# Antibody loop changes against a macrophage migration inhibitory factor homolog

An arginine in a loop just beyond a helix stands out at this otherwise largely polar site. The target is a macrophage migration inhibitory factor homolog from Pentapetalae, and the binder is an antibody Fv. All structures and outcomes here are computed, not measured.

Target: MPCLYISTNINLDGVNIDPIFSQATTAVSTIIGKPEKFVMVILKGSVPISFEGNKEPAAYAEIVSMGGINSEVKRKLINTLGTILQSNLSIPRTRFFLKVFDTTVFRTKSKM

Starting design: VH: QVQLQQSRAELARPGASVKMSCKASGYTARGAQIQWVKQRPGQALEWIGYINPSKGKTKNNQKFKDKATLTADKSSSTAYMQLSSLTSDDSAVYYCAREVAIEMYWGQGTTLTVSS VL: DIVLTQSPAILSVTPGDSVSLSCRASQSIEDLLHWYQQRSHESPRLLITYAIDLQSGIPSRFSGNGSGTDFTLNINSVETEDFGMYFCQQVYSYPYTFGGGTKLEIK

Predicted structure:
Amino acid sequence: MPCLYISTNINLDGVNIDPIFSQATTAVSTIIGKPEKFVMVILKGSVPISFEGNKEPAAYAEIVSMGGINSEVKRKLINTLGTILQSNLSIPRTRFFLKVFDTTVFRTKSKM
Amino acid sequence: QVQLQQSRAELARPGASVKMSCKASGYTARGAQIQWVKQRPGQALEWIGYINPSKGKTKNNQKFKDKATLTADKSSSTAYMQLSSLTSDDSAVYYCAREVAIEMYWGQGTTLTVSS
Amino acid sequence: DIVLTQSPAILSVTPGDSVSLSCRASQSIEDLLHWYQQRSHESPRLLITYAIDLQSGIPSRFSGNGSGTDFTLNINSVETEDFGMYFCQQVYSYPYTFGGGTKLEIK
Repeated sequence: MPCLYISTNINLDGVNIDPIFSQATTAVSTIIGKPEKFVMVILKGSVPISFEGNKEPAAYAEIVSMGGINSEVKRKLINTLGTILQSNLSIPRTRFFLKVFDTTVFRTKSKM
Repeated sequence: QVQLQQSRAELARPGASVKMSCKASGYTARGAQIQWVKQRPGQALEWIGYINPSKGKTKNNQKFKDKATLTADKSSSTAYMQLSSLTSDDSAVYYCAREVAIEMYWGQGTTLTVSS
Repeated sequence: DIVLTQSPAILSVTPGDSVSLSCRASQSIEDLLHWYQQRSHESPRLLITYAIDLQSGIPSRFSGNGSGTDFTLNINSVETEDFGMYFCQQVYSYPYTFGGGTKLEIK
């Protein structure tokens, strides 16, 4: 099950966050190739963030997925999620960081 | 899905002001930023700035900071751009645009003609 | 401000030709470059995002490559509907900027 965890210094009070959840869920589902019902999205606002010696709008995200990860998928994830955050929260693309965890690395050599 | 409808063409005299609109249709128009772009005949596109209607947050290209004022009405899903102290250099087509996920939606453009 | 320099300014071709349009940035913009087509009296149409990602509904004869400072839009076997202006846009940092455009015209 893919889980997307987003932290931002944007204050989300009065912001309509439903478009962020729906757009992010669809993006993760489409890019990773997992049904939307298995996608979790967590969004935390008002998280103190310092980058480049300032507190301008920024976001950090992690995505954990069992399978469906390769270099093209990672590129599409950062670009698509970055656009979602830029259009909805006005976070510059250069101030968004994404870390991707692929848990399939722990597979055993067991026969099926 | 999202469609952007811009206001009708404007004819103005030097020194006047005009206010043009960009109405988003589609239920999810609230919250996403609306960008504004200028194009003079036969010239490149120029980015004017954006407005995020959720909190009225704006960012203007410094070139336009004294020319263009961006506002929005959340209840009508309408973004506005006011151009002040008009000159012939302001004669152009003005577009609004927004990104939704990996798609870009453009308005049809509003033509402004500034003439004596 | 990041300057995008497009070349050539005008490209005259016969339908069926294959062409490459250049966009060069004054500093690295990673892959944060979009390509647009604009036909006469129309709004811009997004073709390519992030240097290489072909938009839904855009014919596969269009493709993009490049990163950093040098980017290329390729049109394989130009069709009559492809004539018009082509612009690149950087979305790396504010203010966003556009290239001066390449006019693709019939020879």

Numbering runs sequentially along each chain, VH and VL separately. Each candidate is compared with the template, the best design so far. The first template is the starting design, which has no reliably predicted binding position.

## VL Y to F at position 50, Y to R at position 94

Phenylalanine in CDR-L2 with arginine in CDR-L3 leaves the Fv a weaker predicted binder. One change removes a hydroxyl and the other trades a ring for a charge. Neither design docks convincingly, so contacts cannot explain the loss.

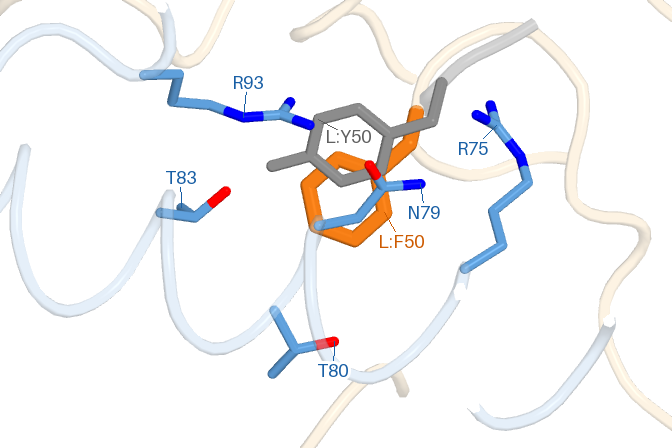
VL Y to F at position 50 near target N79, T83 and R93, with the old side chain gray, the new one orange and target residues blue. Throughout, dashed lines are the polar contacts of just the one model drawn; the discussion ignores those that don't recur across predictions.

## VH Y to G at position 50

When it comes to glycine in CDR-H2, predicted binding gets worse. The whole aromatic side chain goes, but placement remains too uncertain to identify a lost contact.

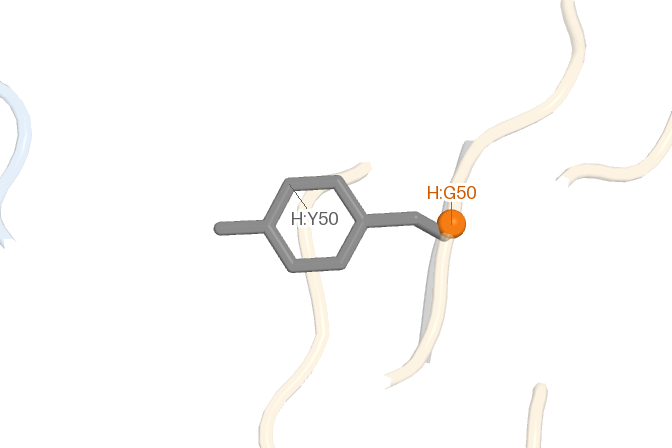
VH Y to G at position 50, with the old binder laid onto the new pose and no target residue close enough to draw.

## VH Y to F at position 50; VL L to F at position 32, Y to S at position 94

Note on these CDR-H2, L1 and L3 changes: together they weaken predicted affinity. The Fv still finds no dependable position, and their effects cannot be separated.

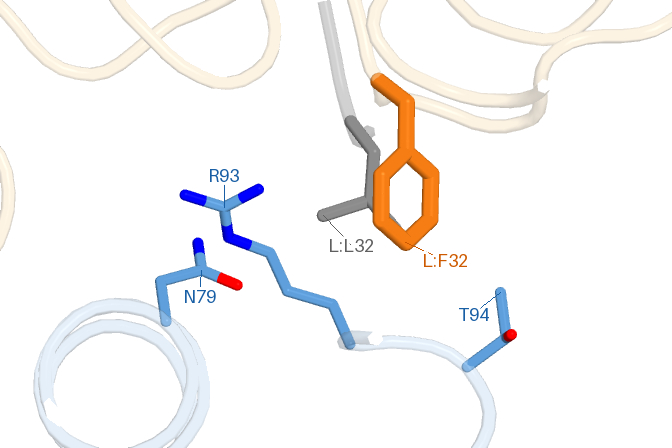
VL L to F at position 32 near target N79, R93 and T94.

## VH V to L at position 100, A to S at position 101; VL Y to Q at position 92

Leucine and serine in CDR-H3, with glutamine in CDR-L3, give a weaker predicted binder. The docking stays unresolved and offers no explanation.

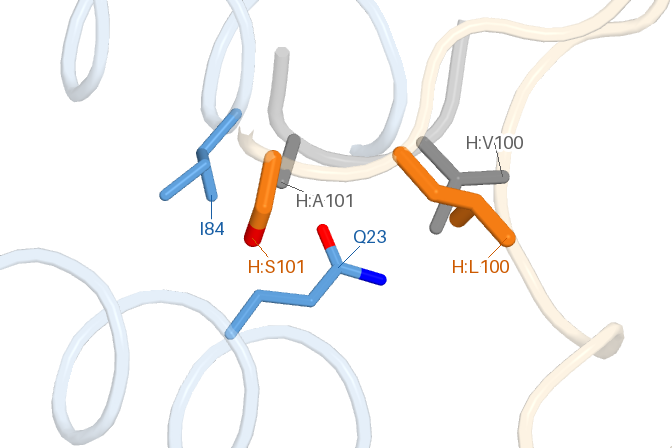
VH V to L at position 100 and A to S at position 101 near target Q23 and I84.

## VH N to T at position 52, S to T at position 54

With two threonines in CDR-H2, modelled binding gets worse. Both are short, branched side chains, and there are again no trustworthy contacts to compare. The starting design remains the template.

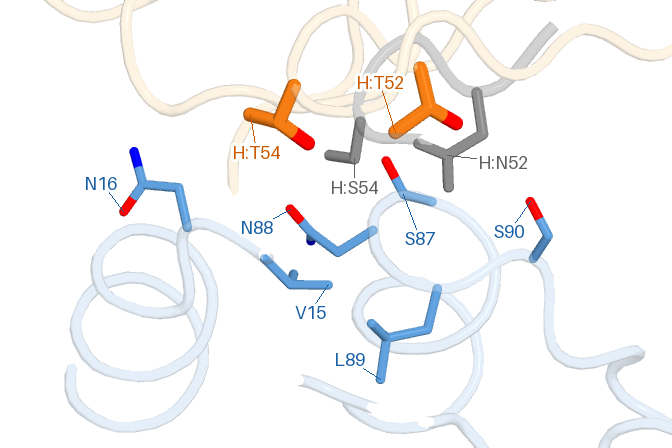
VH N to T at position 52 and S to T at position 54 near target V15, N16, N88 and S90.

## VH S to Q at position 54

Glutamine alone at this CDR-H2 position greatly improves predicted affinity. The Fv now docks convincingly, with VH Q54 resting against target V15 and hydrogen bonding to the backbone of target N16. Its length and terminal amide probably let it reach a loop that serine and threonine cannot. This candidate becomes the template.

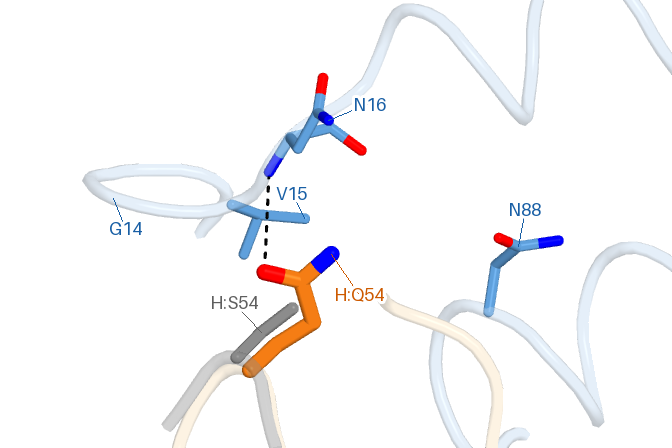
VH S to Q at position 54 near target G14, V15, N16 and N88.

## VH V to I at position 100, I to V at position 102; VL E to R at position 30

These CDR-H3 and CDR-L1 changes leave the Fv a stronger predicted binder. VH position 100 only grazes target Q23 either way, and VH V102 lies against target T80 as isoleucine did. VL E30 had no consistent contact, while the new arginine sits near the like-charged target R93. The contacts do not explain the gain. All three changes carry forward.

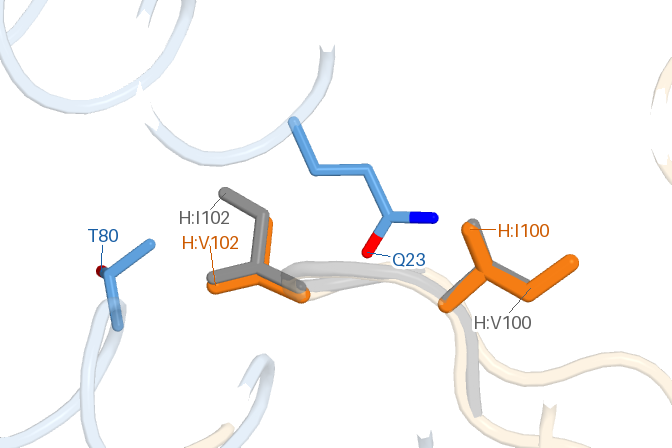
VH V to I at position 100 and I to V at position 102 near target Q23 and T80.

## VH E to L at position 99, V to G at position 102; VL D to G at position 53

As for leucine and glycine in CDR-H3 with glycine in CDR-L2, predicted binding gets far worse, and reliable docking is lost. In the template, VH E99 contacts target T83 and bonds through its backbone to target S87, while VH V102 covers target T80. VL D53 forms a salt bridge with target R75, despite nearby target E72. The glycines strip away packing and a charge pair, which may explain the loss, though no change is isolated.

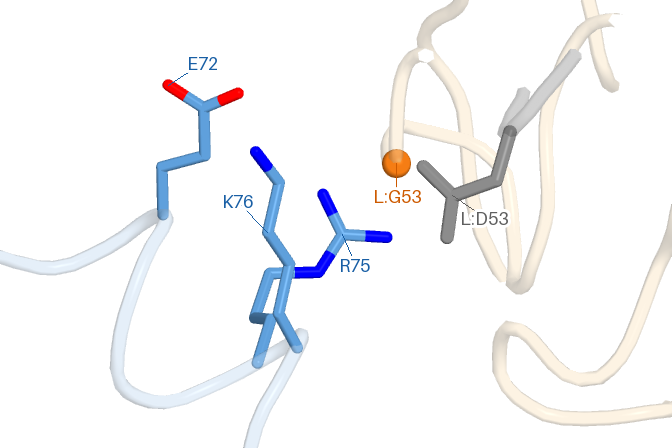
VL D to G at position 53 near target E72, R75 and K76.

## VH Y to H at position 50; VL L to K at position 32, Y to W at position 96

Note on histidine in CDR-H2, lysine in L1 and tryptophan in L3: predicted affinity falls sharply. The Fv again loses its defined position. Previously VH Y50 lay against target S90, VL L32 lay against target R93, and VL Y96 hydrogen bonded to target Q86. Lysine may repel R93 and tryptophan may crowd Q86, but neither is tested alone.

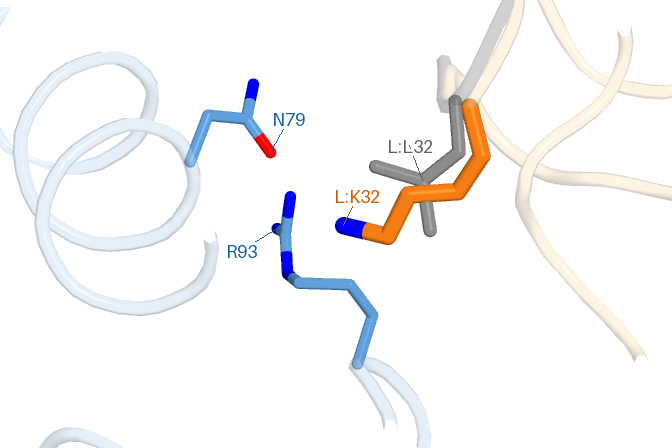
VL L to K at position 32 near target N79 and R93, with the variant laid onto the earlier design's pose.

## VH E to A at position 99

Alanine in CDR-H3 leaves the Fv about as good a predicted binder. Contact with target T83 disappears, while the backbone hydrogen bond to target S87 survives. The glutamate side chain apparently adds little. The template stays.

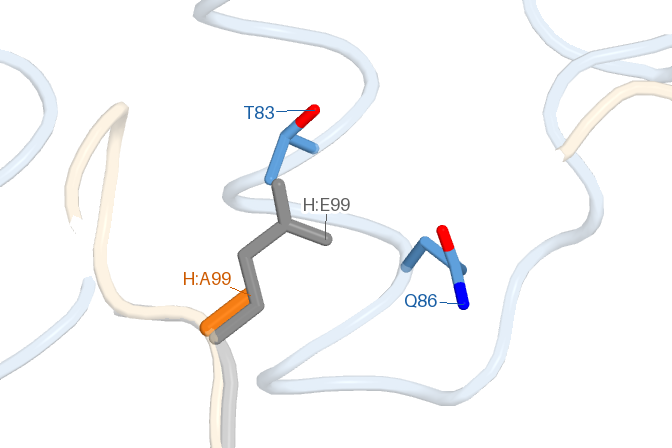
VH E to A at position 99 near target T83 and Q86.

## VH Y to F at position 50; VL Y to F at position 96

When it comes to phenylalanine in both CDR-H2 and CDR-L3, predicted binding gets better. VH F50 keeps the ring against target S90, and VL F96 replaces a hydrogen bond to target Q86 with packing. The rings seem sufficient without their hydroxyls, though the contacts do not clearly account for a gain. Both changes enter the template.

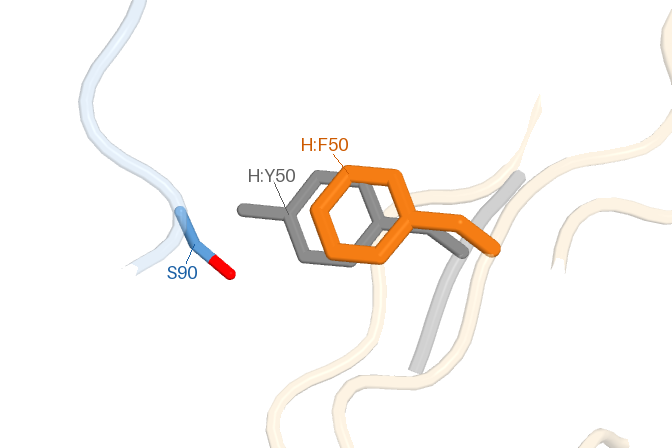
VH Y to F at position 50 beside target S90.

## VH Q to L at position 33

Leucine alone in CDR-H1 greatly weakens predicted affinity. VH Q33 lay against target S87, bonded to it backbone to backbone, and hydrogen bonded to target S90. Leucine keeps only the packing, and the Fv shifts. VH F50 loses target S90, and VH N52 loses its bonds to S90 and the target N88 backbone. In this setting, the glutamine seems to help hold the neighbouring loop in place.

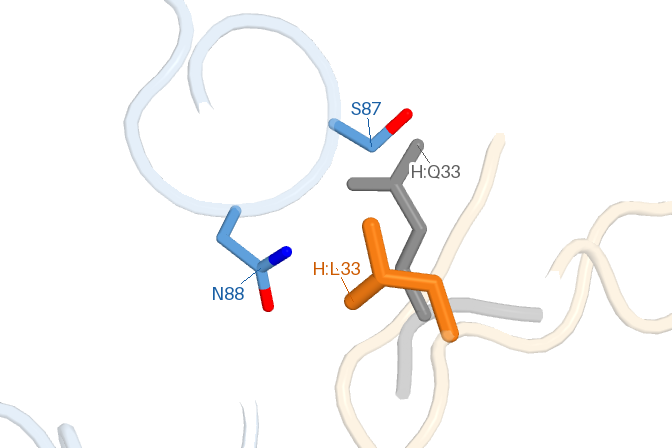
VH Q to L at position 33 near target S87 and N88, with the old binder laid onto the new pose.

## VH Q to Y at position 33

Tyrosine at the same position makes a much weaker predicted binder. It touches target Q86 and S87 but makes neither of glutamine's hydrogen bonds. VH F50 loses target S90, VH Q54 loses target V15, and VH K55 loses its bond to the target N11 backbone. The ring may be too bulky for CDR-H2 to seat properly. The template keeps glutamine.

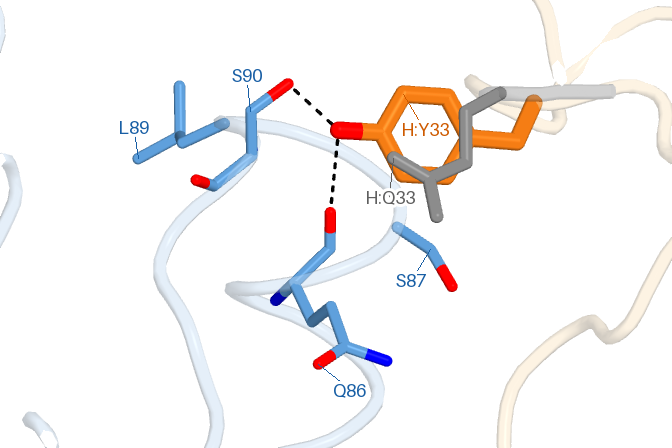
VH Q to Y at position 33 near target Q86, S87, L89 and S90.

## VH Q to L at position 33, K to L at positions 55 and 57

With three leucines across CDR-H1 and H2, predicted binding gets better. VH L33 lacks the bond to target S90, but this time retains both packing and the backbone bond with target S87. VH K55 touched target V15 and bonded to the backbones of target N11 and D13, whereas L55 settles against the hydrophobic target I10 and L89. VH L57 only brushes target S90, where lysine packed.

The CDR-H2 pair thus offsets a change that was costly alone. New hydrophobic packing at position 55 is a plausible reason, although it is not separated from position 57. All three carry forward.

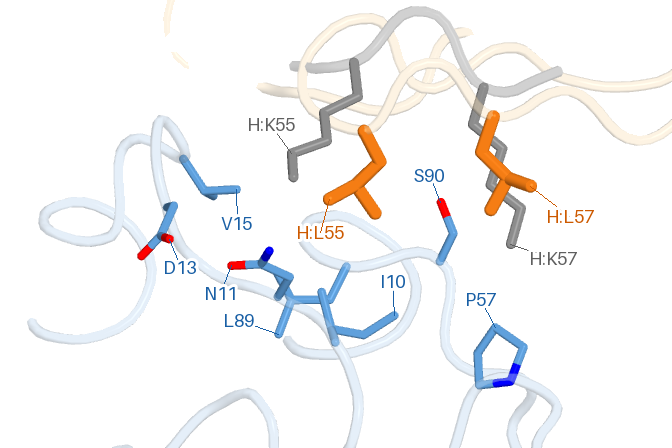
VH K to L at positions 55 and 57 near target I10, N11, V15, L89 and S90.

## VL D to E at position 31, D to F at position 53

Note on glutamate in CDR-L1 with phenylalanine in L2: the pair weakens predicted affinity. VL D31 hydrogen bonded to target N79, while the longer E31 lies against target R75. VL F53 touches target R75 and K76 but cannot form aspartate's salt bridge. Packing apparently fails to repay the two lost polar interactions, so both aspartates stay.

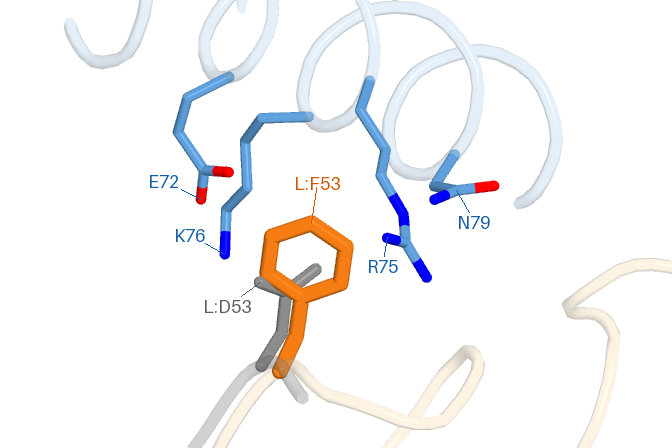
VL D to F at position 53 near target E72, R75, K76 and N79.

## VH E to Q at position 99

Glutamine in CDR-H3 leaves an about equally good predicted binder. Both side chains rest against target T83. As with alanine, the charge seems dispensable, and the template is unchanged.

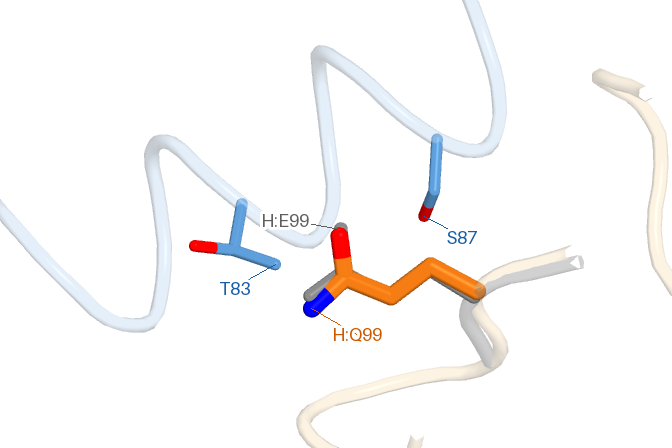
VH E to Q at position 99 near target T83 and S87.

## VH F to Y at position 50; VL F to Y at position 96

As for restoring both tyrosines, predicted binding stays about where it was. VH Y50 still lies against target S90, and VL Y96 trades packing for a hydrogen bond to target Q86. The earlier preference for phenylalanine therefore looks marginal or dependent on context. The template keeps both phenylalanines.

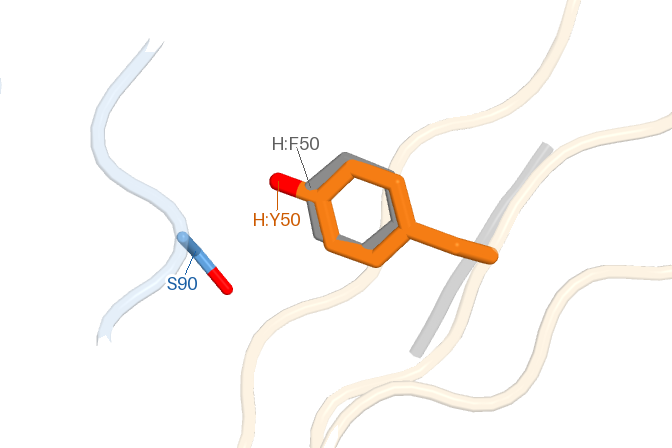
VH F to Y at position 50 beside target S90.

## The resulting design and what the predictions favor

The best design is the candidate with three new leucines. Its predicted binding is far better than the start's, and its interface is modelled with confidence. It carries VH L33, F50, Q54, L55, L57, I100 and V102, with VL R30 and F96.

Final design: VH: QVQLQQSRAELARPGASVKMSCKASGYTARGALIQWVKQRPGQALEWIGFINPQLGLTKNNQKFKDKATLTADKSSSTAYMQLSSLTSDDSAVYYCAREIAVEMYWGQGTTLTVSS VL: DIVLTQSPAILSVTPGDSVSLSCRASQSIRDLLHWYQQRSHESPRLLITYAIDLQSGIPSRFSGNGSGTDFTLNINSVETEDFGMYFCQQVYSYPFTFGGGTKLEIK

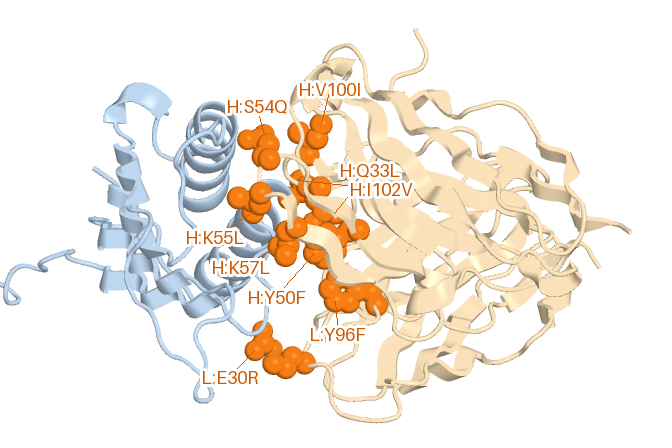
The final complex, with the target pale blue, the binder pale orange and side chains that differ from the start as orange spheres.

The predictions most clearly favor glutamine at VH 54, reaching target V15 and the N16 backbone. Around it, they favor leucine at VH 55 against target I10 and L89, asparagine at VH 52 bonding to target N88 and S90, and phenylalanine or tyrosine at VH 50. VH 33 holds target S87 with glutamine, or with leucine when accompanied by the CDR-H2 leucines.

Along the target helix, VH V102 covers T80, while VH 99 tolerates glutamate, glutamine or alanine. The favored VL has aspartates at 31 and 53 for target N79 and R75, and phenylalanine or tyrosine at 96 for target Q86. VL L32 and Y50 lie against target R93, with Y50 also hydrogen bonding to R93 and T83.

The predictions disfavor tyrosine or an unaccompanied leucine at VH 33. With less certainty, since these changes came in groups, they also disfavor replacing the two VL aspartates, cutting contact residues down to glycine, and placing lysine at VL 32.